# Fitting an antibody to the helical face of RusA

A protein surface that mixes small hydrocarbon side chains with amides and positive charges asks two things of a binder. It must cover the greasy patches closely, and it must replace the water it strips from the polar groups beside them. That was the problem posed by a largely helical site on RusA, the crossover junction endodeoxyribonuclease of Pseudomonas sp. RIT 411.

Target sequence: MTEILLPWPPSNNTYYRRVGAKTLISEKGRQYTRVVTQLCVVAKLARRDGRLQVVITACPPDRRQRDLDNMLKGLLDALTHGGAWIDDSQIDDLRIVRGPVTAGGTVSIQIEEISA

Starting antibody Fv: VH: EVQLQQSGPELVQPGASVKISCKTSGYTFSFAVMHWVKQSHGKSLEWIGGIIYENGQTSYKQSFKDKATLTVDKSSSTAYMELNSLTSEDSAVYYCATLGFAYWGQGTLVTVSA VL: DILLTQSPAILSVSPGERVSFSCRASQSVRNYLHWFQQRINGSPRLLIEYATESGSGIPSRFSGSGSGTDFTLTINSVESEDIADYYCQQSYSGSLTFGSGTKLEIK

Every structure and binding effect described here was computed, not measured. Residues are numbered sequentially along each chain, and each mutant was compared with the parent, the best design up to that point.

In the starting model, the heavy chain covered the target's Leu5 to Pro7 stretch and its helix around Gln38, Leu39 and Val42. The light chain met the target's Arg30, Arg34, Thr37, Arg47 and His81.

## Light-chain G94A

Light-chain G94A did essentially nothing to predicted binding. The glycine in CDR-L3 had grazed the target's Val41, whereas alanine rested against its Lys44. A methyl group apparently fitted without adding much, and the parent was kept.

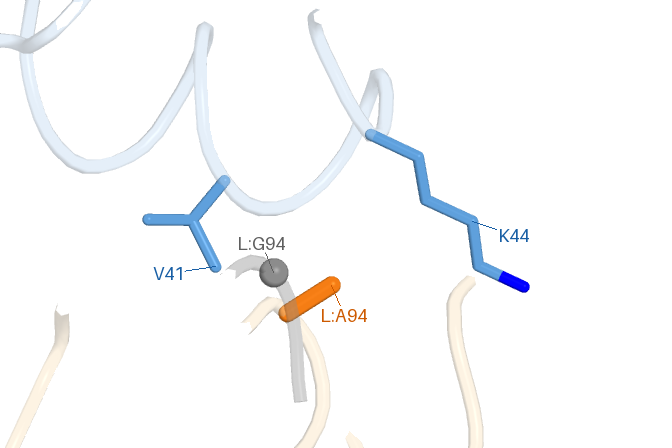
Light-chain G94A near target Val41 and Lys44, with the old side chain in gray, the new one in orange and target residues in blue. Throughout, dashed lines are the polar contacts of just the one model drawn; the discussion ignores those that don't recur across predictions.

## Light-chain Y32H

For light-chain Y32H, the prediction was no real change. The CDR-L1 tyrosine had lain against the target's Arg47 and His81 and hydrogen-bonded to its Thr80 backbone. Histidine bonded instead to Arg47 and the His81 backbone, seemingly an even trade between polar rings.

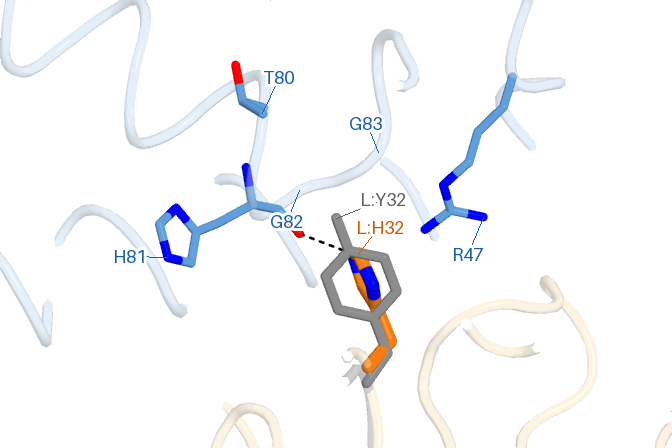
Light-chain Y32H with target Arg47, Thr80 and His81.

## Heavy-chain G50K and light-chain S54E/G94L

With heavy-chain G50K and light-chain S54E/G94L, the hold on the target was predicted to loosen greatly. The glycines had skimmed the target's Val42 and Val41 respectively, while the Ser54 backbone bonded to its Arg30. The mutant could not be placed reliably. Crowding by the larger side chains is plausible, but no mutation can be singled out.

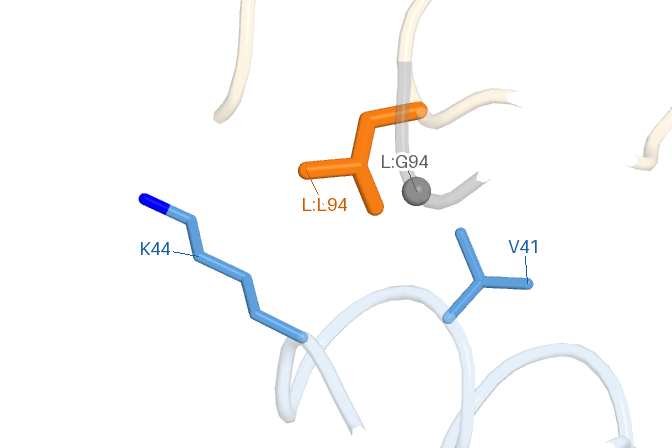
Light-chain G94L with target Val41 and Lys44.

## Heavy-chain F31V and light-chain E49S/L96K

With heavy-chain F31V and light-chain E49S/L96K in place, predicted binding fell steeply. Phe31 had covered the target's Leu5, Leu6, Pro7 and Thr106, Glu49 had formed salt bridges with its Arg30 and Arg34, and Leu96 had touched its Val41. No dependable complex emerged, perhaps because hydrophobic and charge matching were disturbed together.

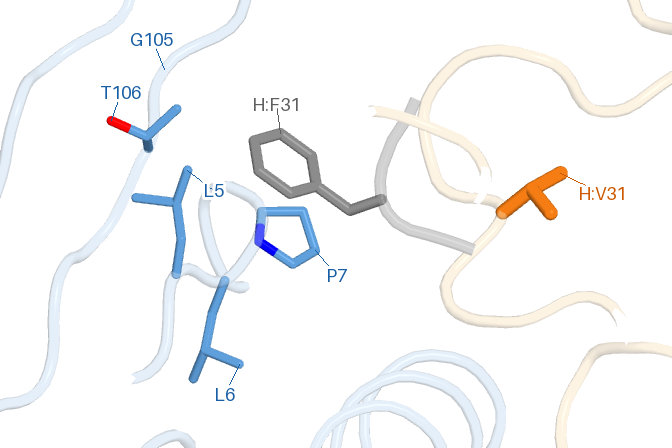
Heavy-chain F31V laid onto the parent's pose, with target Leu5, Leu6, Pro7 and Thr106.

## Heavy-chain F31Y and light-chain R30M/E49Y

Combining heavy-chain F31Y with light-chain R30M/E49Y left the modelled interaction about as strong as the parent's. Tyr31 kept the contact with the target's Leu5 to Pro7 and hydrogen-bonded to its Thr106. Met30 lost the arginine's bond to the target's Ile86 backbone. Tyr49 replaced the salt bridges with hydrogen bonds and packing against the same target arginines. Gains and losses may have cancelled, and the parent stayed.

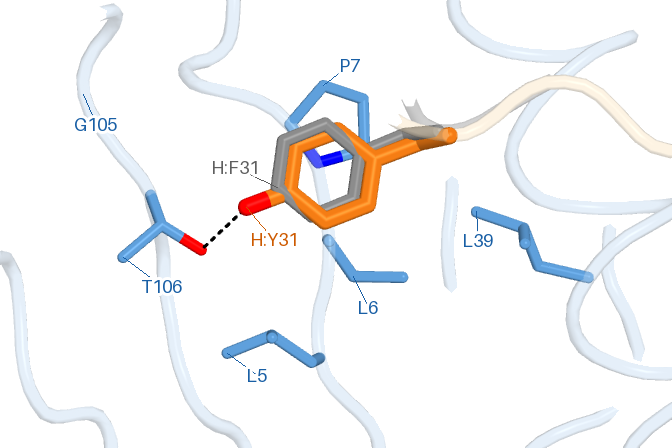
Heavy-chain F31Y with target Leu5, Leu6, Pro7 and Thr106.

## Heavy-chain V33M

Heavy-chain V33M brought a predicted improvement. The CDR-H1 valine had touched the target's Gln38, Leu39 and Val42, while methionine touched only Val42. Elsewhere some packing was lost, but heavy-chain Leu99 reached the target's Gln31, heavy-chain Tyr103 bonded to its Glu27, and light-chain Tyr32 bonded to its His81 backbone. The longer, flexible side chain may have let the antibody settle differently. This mutant became the parent.

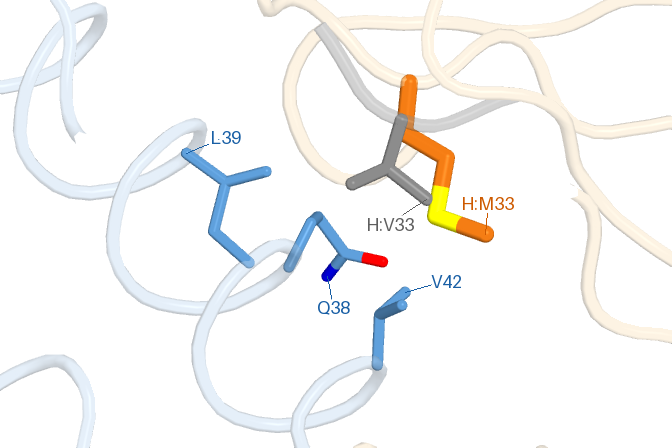
Heavy-chain V33M with target Gln38, Leu39 and Val42.

## Heavy-chain Y103S and light-chain E53D/S91T

Heavy-chain Y103S with light-chain E53D/S91T improved predicted binding. Ser103 gave up the hydrogen bond to the target's Glu27, and Asp53 gave up one that Glu53 had been making to its His81. Thr91, like the serine, only brushed the target's Thr37 and Val41.

The new contacts lay elsewhere: heavy-chain Trp47 and Ser59 met the target's Val42, and heavy-chain Phe101 met its Gln38. This suggests a better seat on the helix, though the responsible mutation was unclear. All three were carried forward.

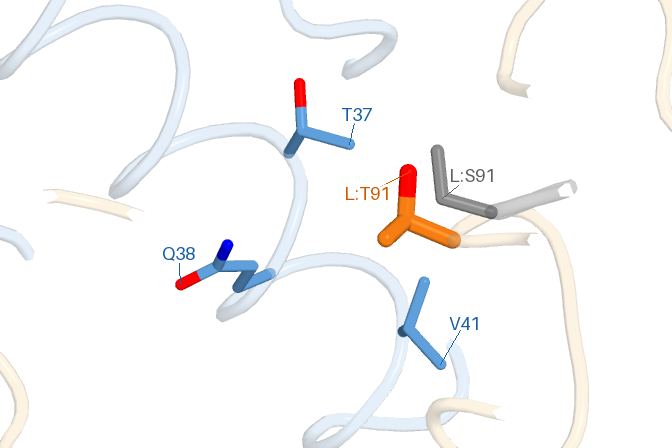
Light-chain S91T with target Thr37, Gln38 and Val41.

## Light-chain G94Y

The prediction for light-chain G94Y was weaker binding. Tyrosine leaned on the target's Lys44, as alanine had, but heavy-chain Leu99 lost touch with the target's Gln31. The bulky ring may have nudged the antibody out of position, so glycine stayed.

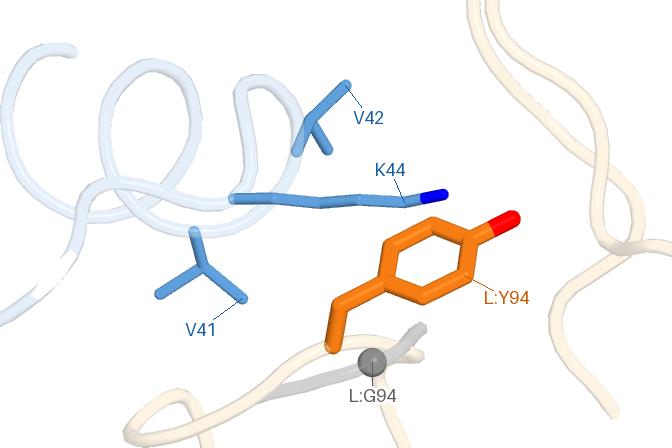
Light-chain G94Y with target Val41, Val42 and Lys44.

## Light-chain Y50H/Y92R/G94M

Light-chain Y50H/Y92R/G94M was expected to loosen the hold considerably. His50 lost the tyrosine's hydrogen bonds to the target's Thr37 and Thr33 backbone. Arg92 lost the packing and backbone bond to the target's Arg47, whose charge could repel it. Met94 reached the target's Val41 and Val42, apparently without compensating, but the individual effects could not be separated.

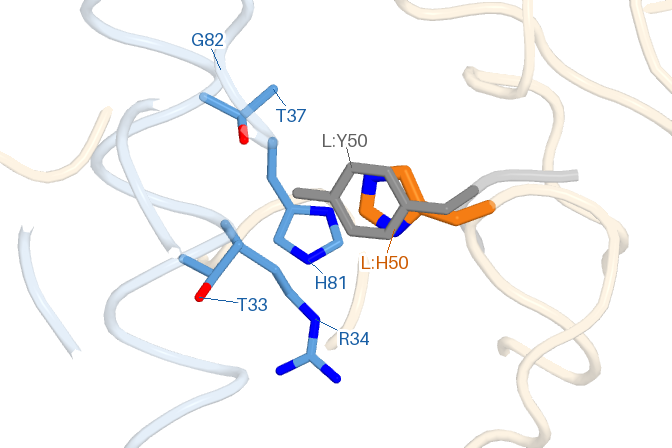
Light-chain Y50H with target Thr33, Arg34, Thr37 and His81.

## Light-chain D53E

With light-chain D53E, computed binding stayed level. Restoring the longer CDR-L2 glutamate recovered the hydrogen bond to the target's His81, which evidently mattered little. The earlier gain therefore probably came from heavy-chain Y103S, light-chain S91T or both. The parent kept its aspartate.

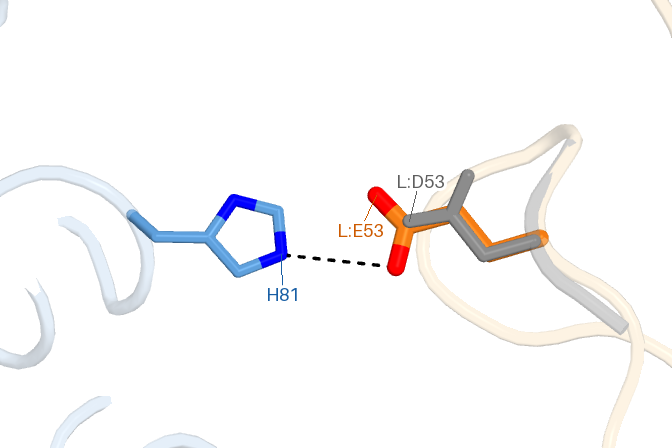
Light-chain D53E with target His81.

## Heavy-chain F31L/G100Y and light-chain Y92S

The mutant carrying heavy-chain F31L/G100Y and light-chain Y92S lost much of its predicted strength. In the parent, Phe31 lay on the target's Pro7 and Pro10, Gly100 skirted its Arg34 and Gln38, and Tyr92 met its Arg47. The mutant's placement was too uncertain to interpret. Removing rings at those contacts and inserting one beside the helix could each have contributed.

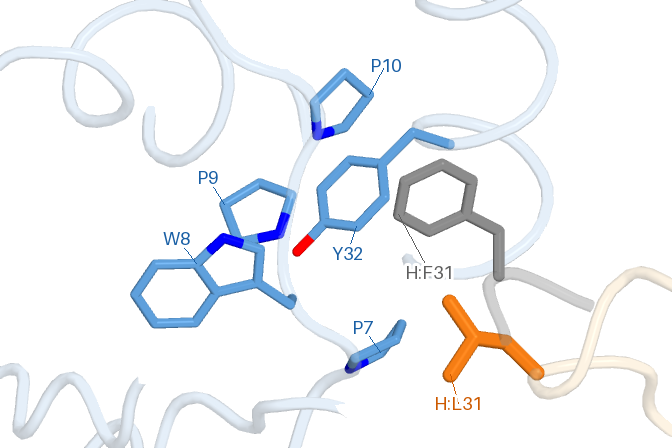
Heavy-chain F31L with target Pro7, Trp8, Pro9 and Pro10.

## Heavy-chain Y27N/F31V and light-chain Y50N

Heavy-chain Y27N/F31V with light-chain Y50N produced a large predicted decline. Asn27 lost a marginal contact with the target's Lys28, and Val31 lay against its Leu5 to Pro7 instead of Pro7 and Pro10. Asn50 bonded to the target's His81 rather than Thr33 and Thr37, and light-chain Tyr32 also left Thr37. Uncovering that threonine may have been costly, although no mutation was tested alone.

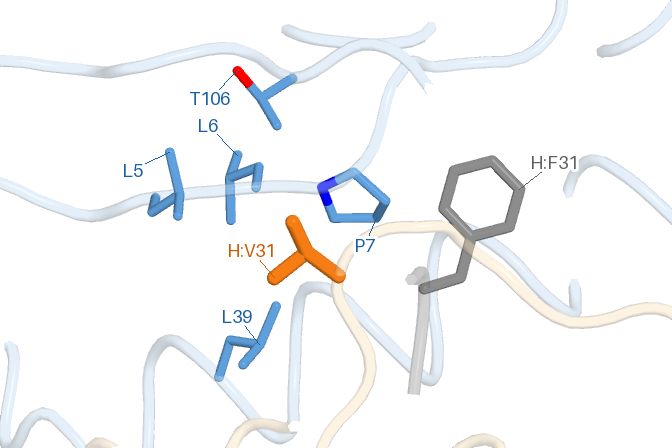
Heavy-chain F31V with target Leu5, Leu6, Pro7 and Leu39, the parent laid onto the mutant's pose.

## Light-chain T91N

Light-chain T91N sharply reduced predicted binding. Asparagine, like threonine, made only glancing contact around the target's Thr37 and Val41. However, heavy-chain Trp47, Leu99 and Phe101 lost their packing against the target's Val42, Gln31 and Gln38. The amide may have fitted poorly where the smaller serine and threonine were accepted, unsettling the other chain.

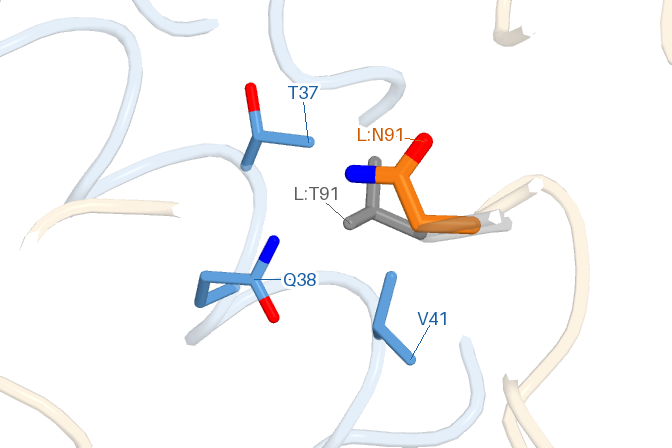
Light-chain T91N with target Thr37, Gln38 and Val41.

## Heavy-chain M33A

For heavy-chain M33A, the prediction was far weaker binding. Methionine lay against the target's Leu39 in this parent. Alanine touched its Gln38 instead, and the antibody shifted, pulling heavy-chain Trp47 and Leu99 away from their partners. Together with the valine result, this suggests that the position benefits from hydrophobic reach.

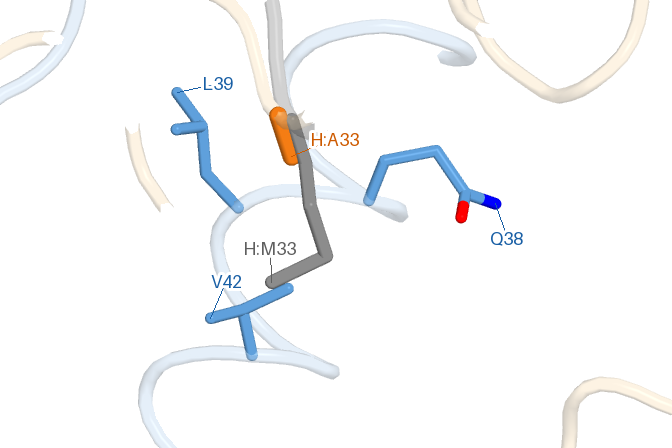
Heavy-chain M33A with target Gln38, Leu39 and Val42, the parent laid onto the mutant's pose.

## Heavy-chain F31E

With heavy-chain F31E, the hold was predicted to stay much the same. Glutamate kept contact with the target's Pro7, gave up Pro10 and formed a salt bridge with its Lys28. Charge pairing seemingly made up for the missing ring, and the parent was retained.

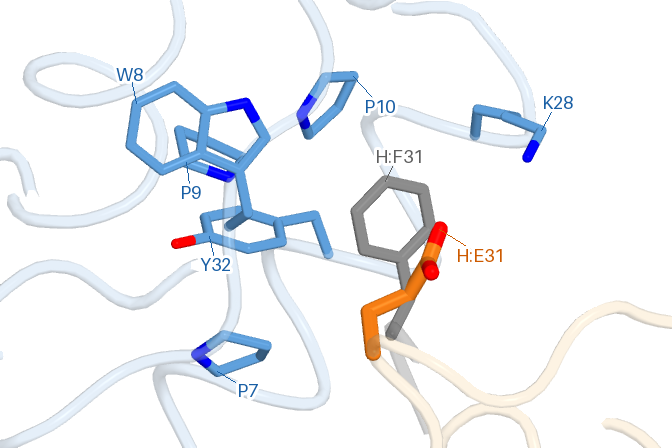
Heavy-chain F31E with target Pro7, Pro10 and Lys28.

## Heavy-chain L99E

With heavy-chain L99E in place, computed binding dropped steeply. The CDR-H3 leucine had rested on the target's Gln31 and bonded through its backbone to the target's Arg34. Glutamate touched Gln31, Arg34 and Val35 but made neither that bond nor a salt bridge. A partly buried, unpaired charge is a plausible cause.

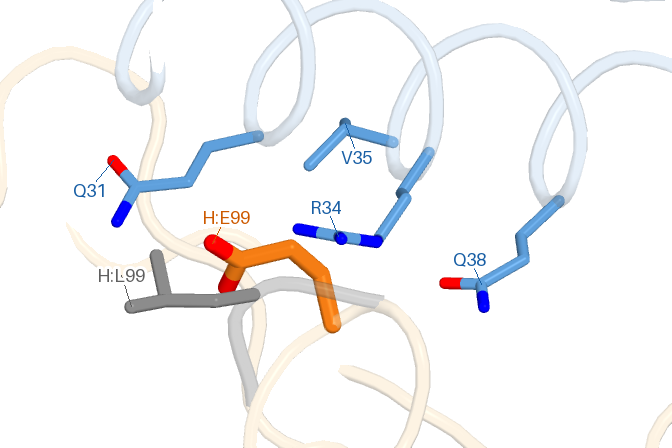
Heavy-chain L99E with target Gln31, Arg34, Val35 and Gln38.

## Light-chain Y50V/S56P/S93F

Light-chain Y50V/S56P/S93F gave a modelled interaction far weaker than the parent's. Valine has no hydroxyl to replace Tyr50's hydrogen bonding at the target's Thr33 and Thr37. Ser56 had only grazed the target's Glu27 and Arg30, and Ser93 its Val41. Without a trustworthy model of the complex, the cause remained open.

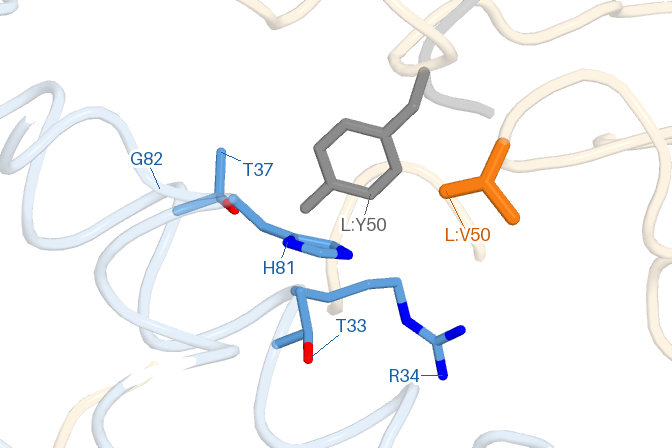
Light-chain Y50V with target Thr33, Arg34 and Thr37.

## Heavy-chain E54K/L99G/G100D

Heavy-chain E54K/L99G/G100D led to a large predicted decline. Glu54 had touched the target's Gly104, while Leu99 and Gly100 lay along its helix from Gln31 to Gln38. No reliable arrangement was found. Removing the leucine and adding a charge next door may have disrupted CDR-H3, though the charge reversal in CDR-H2 could also have mattered.

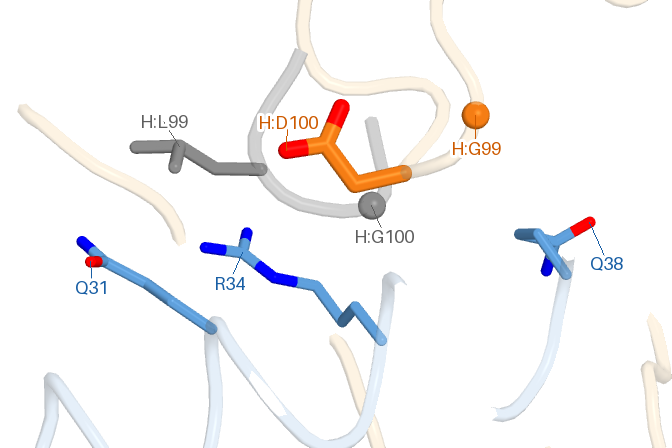
Heavy-chain L99G/G100D with target Gln31, Arg34 and Gln38.

## What this target wants

The best design carried heavy-chain V33M/Y103S and light-chain E53D/S91T. It was predicted to bind far better than the start, with a confidently modelled interface.

Final antibody Fv: VH: EVQLQQSGPELVQPGASVKISCKTSGYTFSFAMMHWVKQSHGKSLEWIGGIIYENGQTSYKQSFKDKATLTVDKSSSTAYMELNSLTSEDSAVYYCATLGFASWGQGTLVTVSA VL: DILLTQSPAILSVSPGERVSFSCRASQSVRNYLHWFQQRINGSPRLLIEYATDSGSGIPSRFSGSGSGTDFTLTINSVESEDIADYYCQQTYSGSLTFGSGTKLEIK

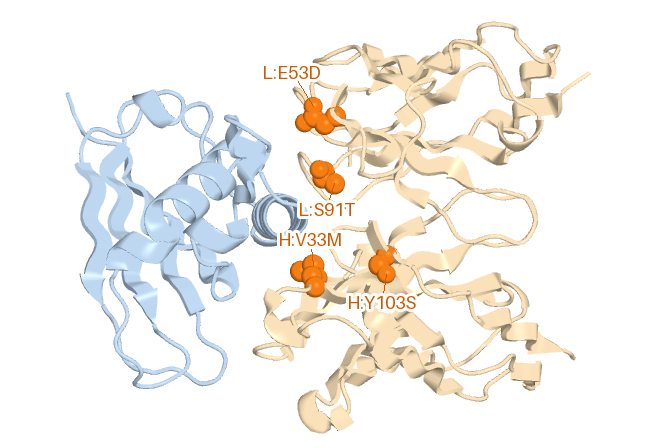
The final complex, with the target in pale blue, the antibody in pale orange and side chains that differ from the start as orange spheres.

The predictions favor close coverage of the target's helix from Gln31 to Val42. The clearest preferences were a long hydrophobic side chain at heavy-chain 33, leucine over glutamate at heavy-chain 99, and threonine over asparagine at light-chain 91. Around them, heavy-chain His35 and Phe101 met the target's Gln38, heavy-chain Trp47 met its Val42, and light-chain Leu96 met its Val41.

On the polar side, they favor keeping light-chain Tyr50 at the target's Thr37 and light-chain Tyr92 at its Arg47, although both were replaced only in combinations. Light-chain 49 appeared to suit a hydrogen-bonding partner for the target's Arg30 and Arg34, either glutamate or, in one combination, tyrosine. There was latitude at heavy-chain 31 (phenylalanine, tyrosine or glutamate), light-chain 32 (tyrosine or histidine) and light-chain 53 (either acid).

The things to avoid, by these predictions, are bulk at light-chain 94, alanine at heavy-chain 33, and unpaired charge where CDR-H3 meets the helix.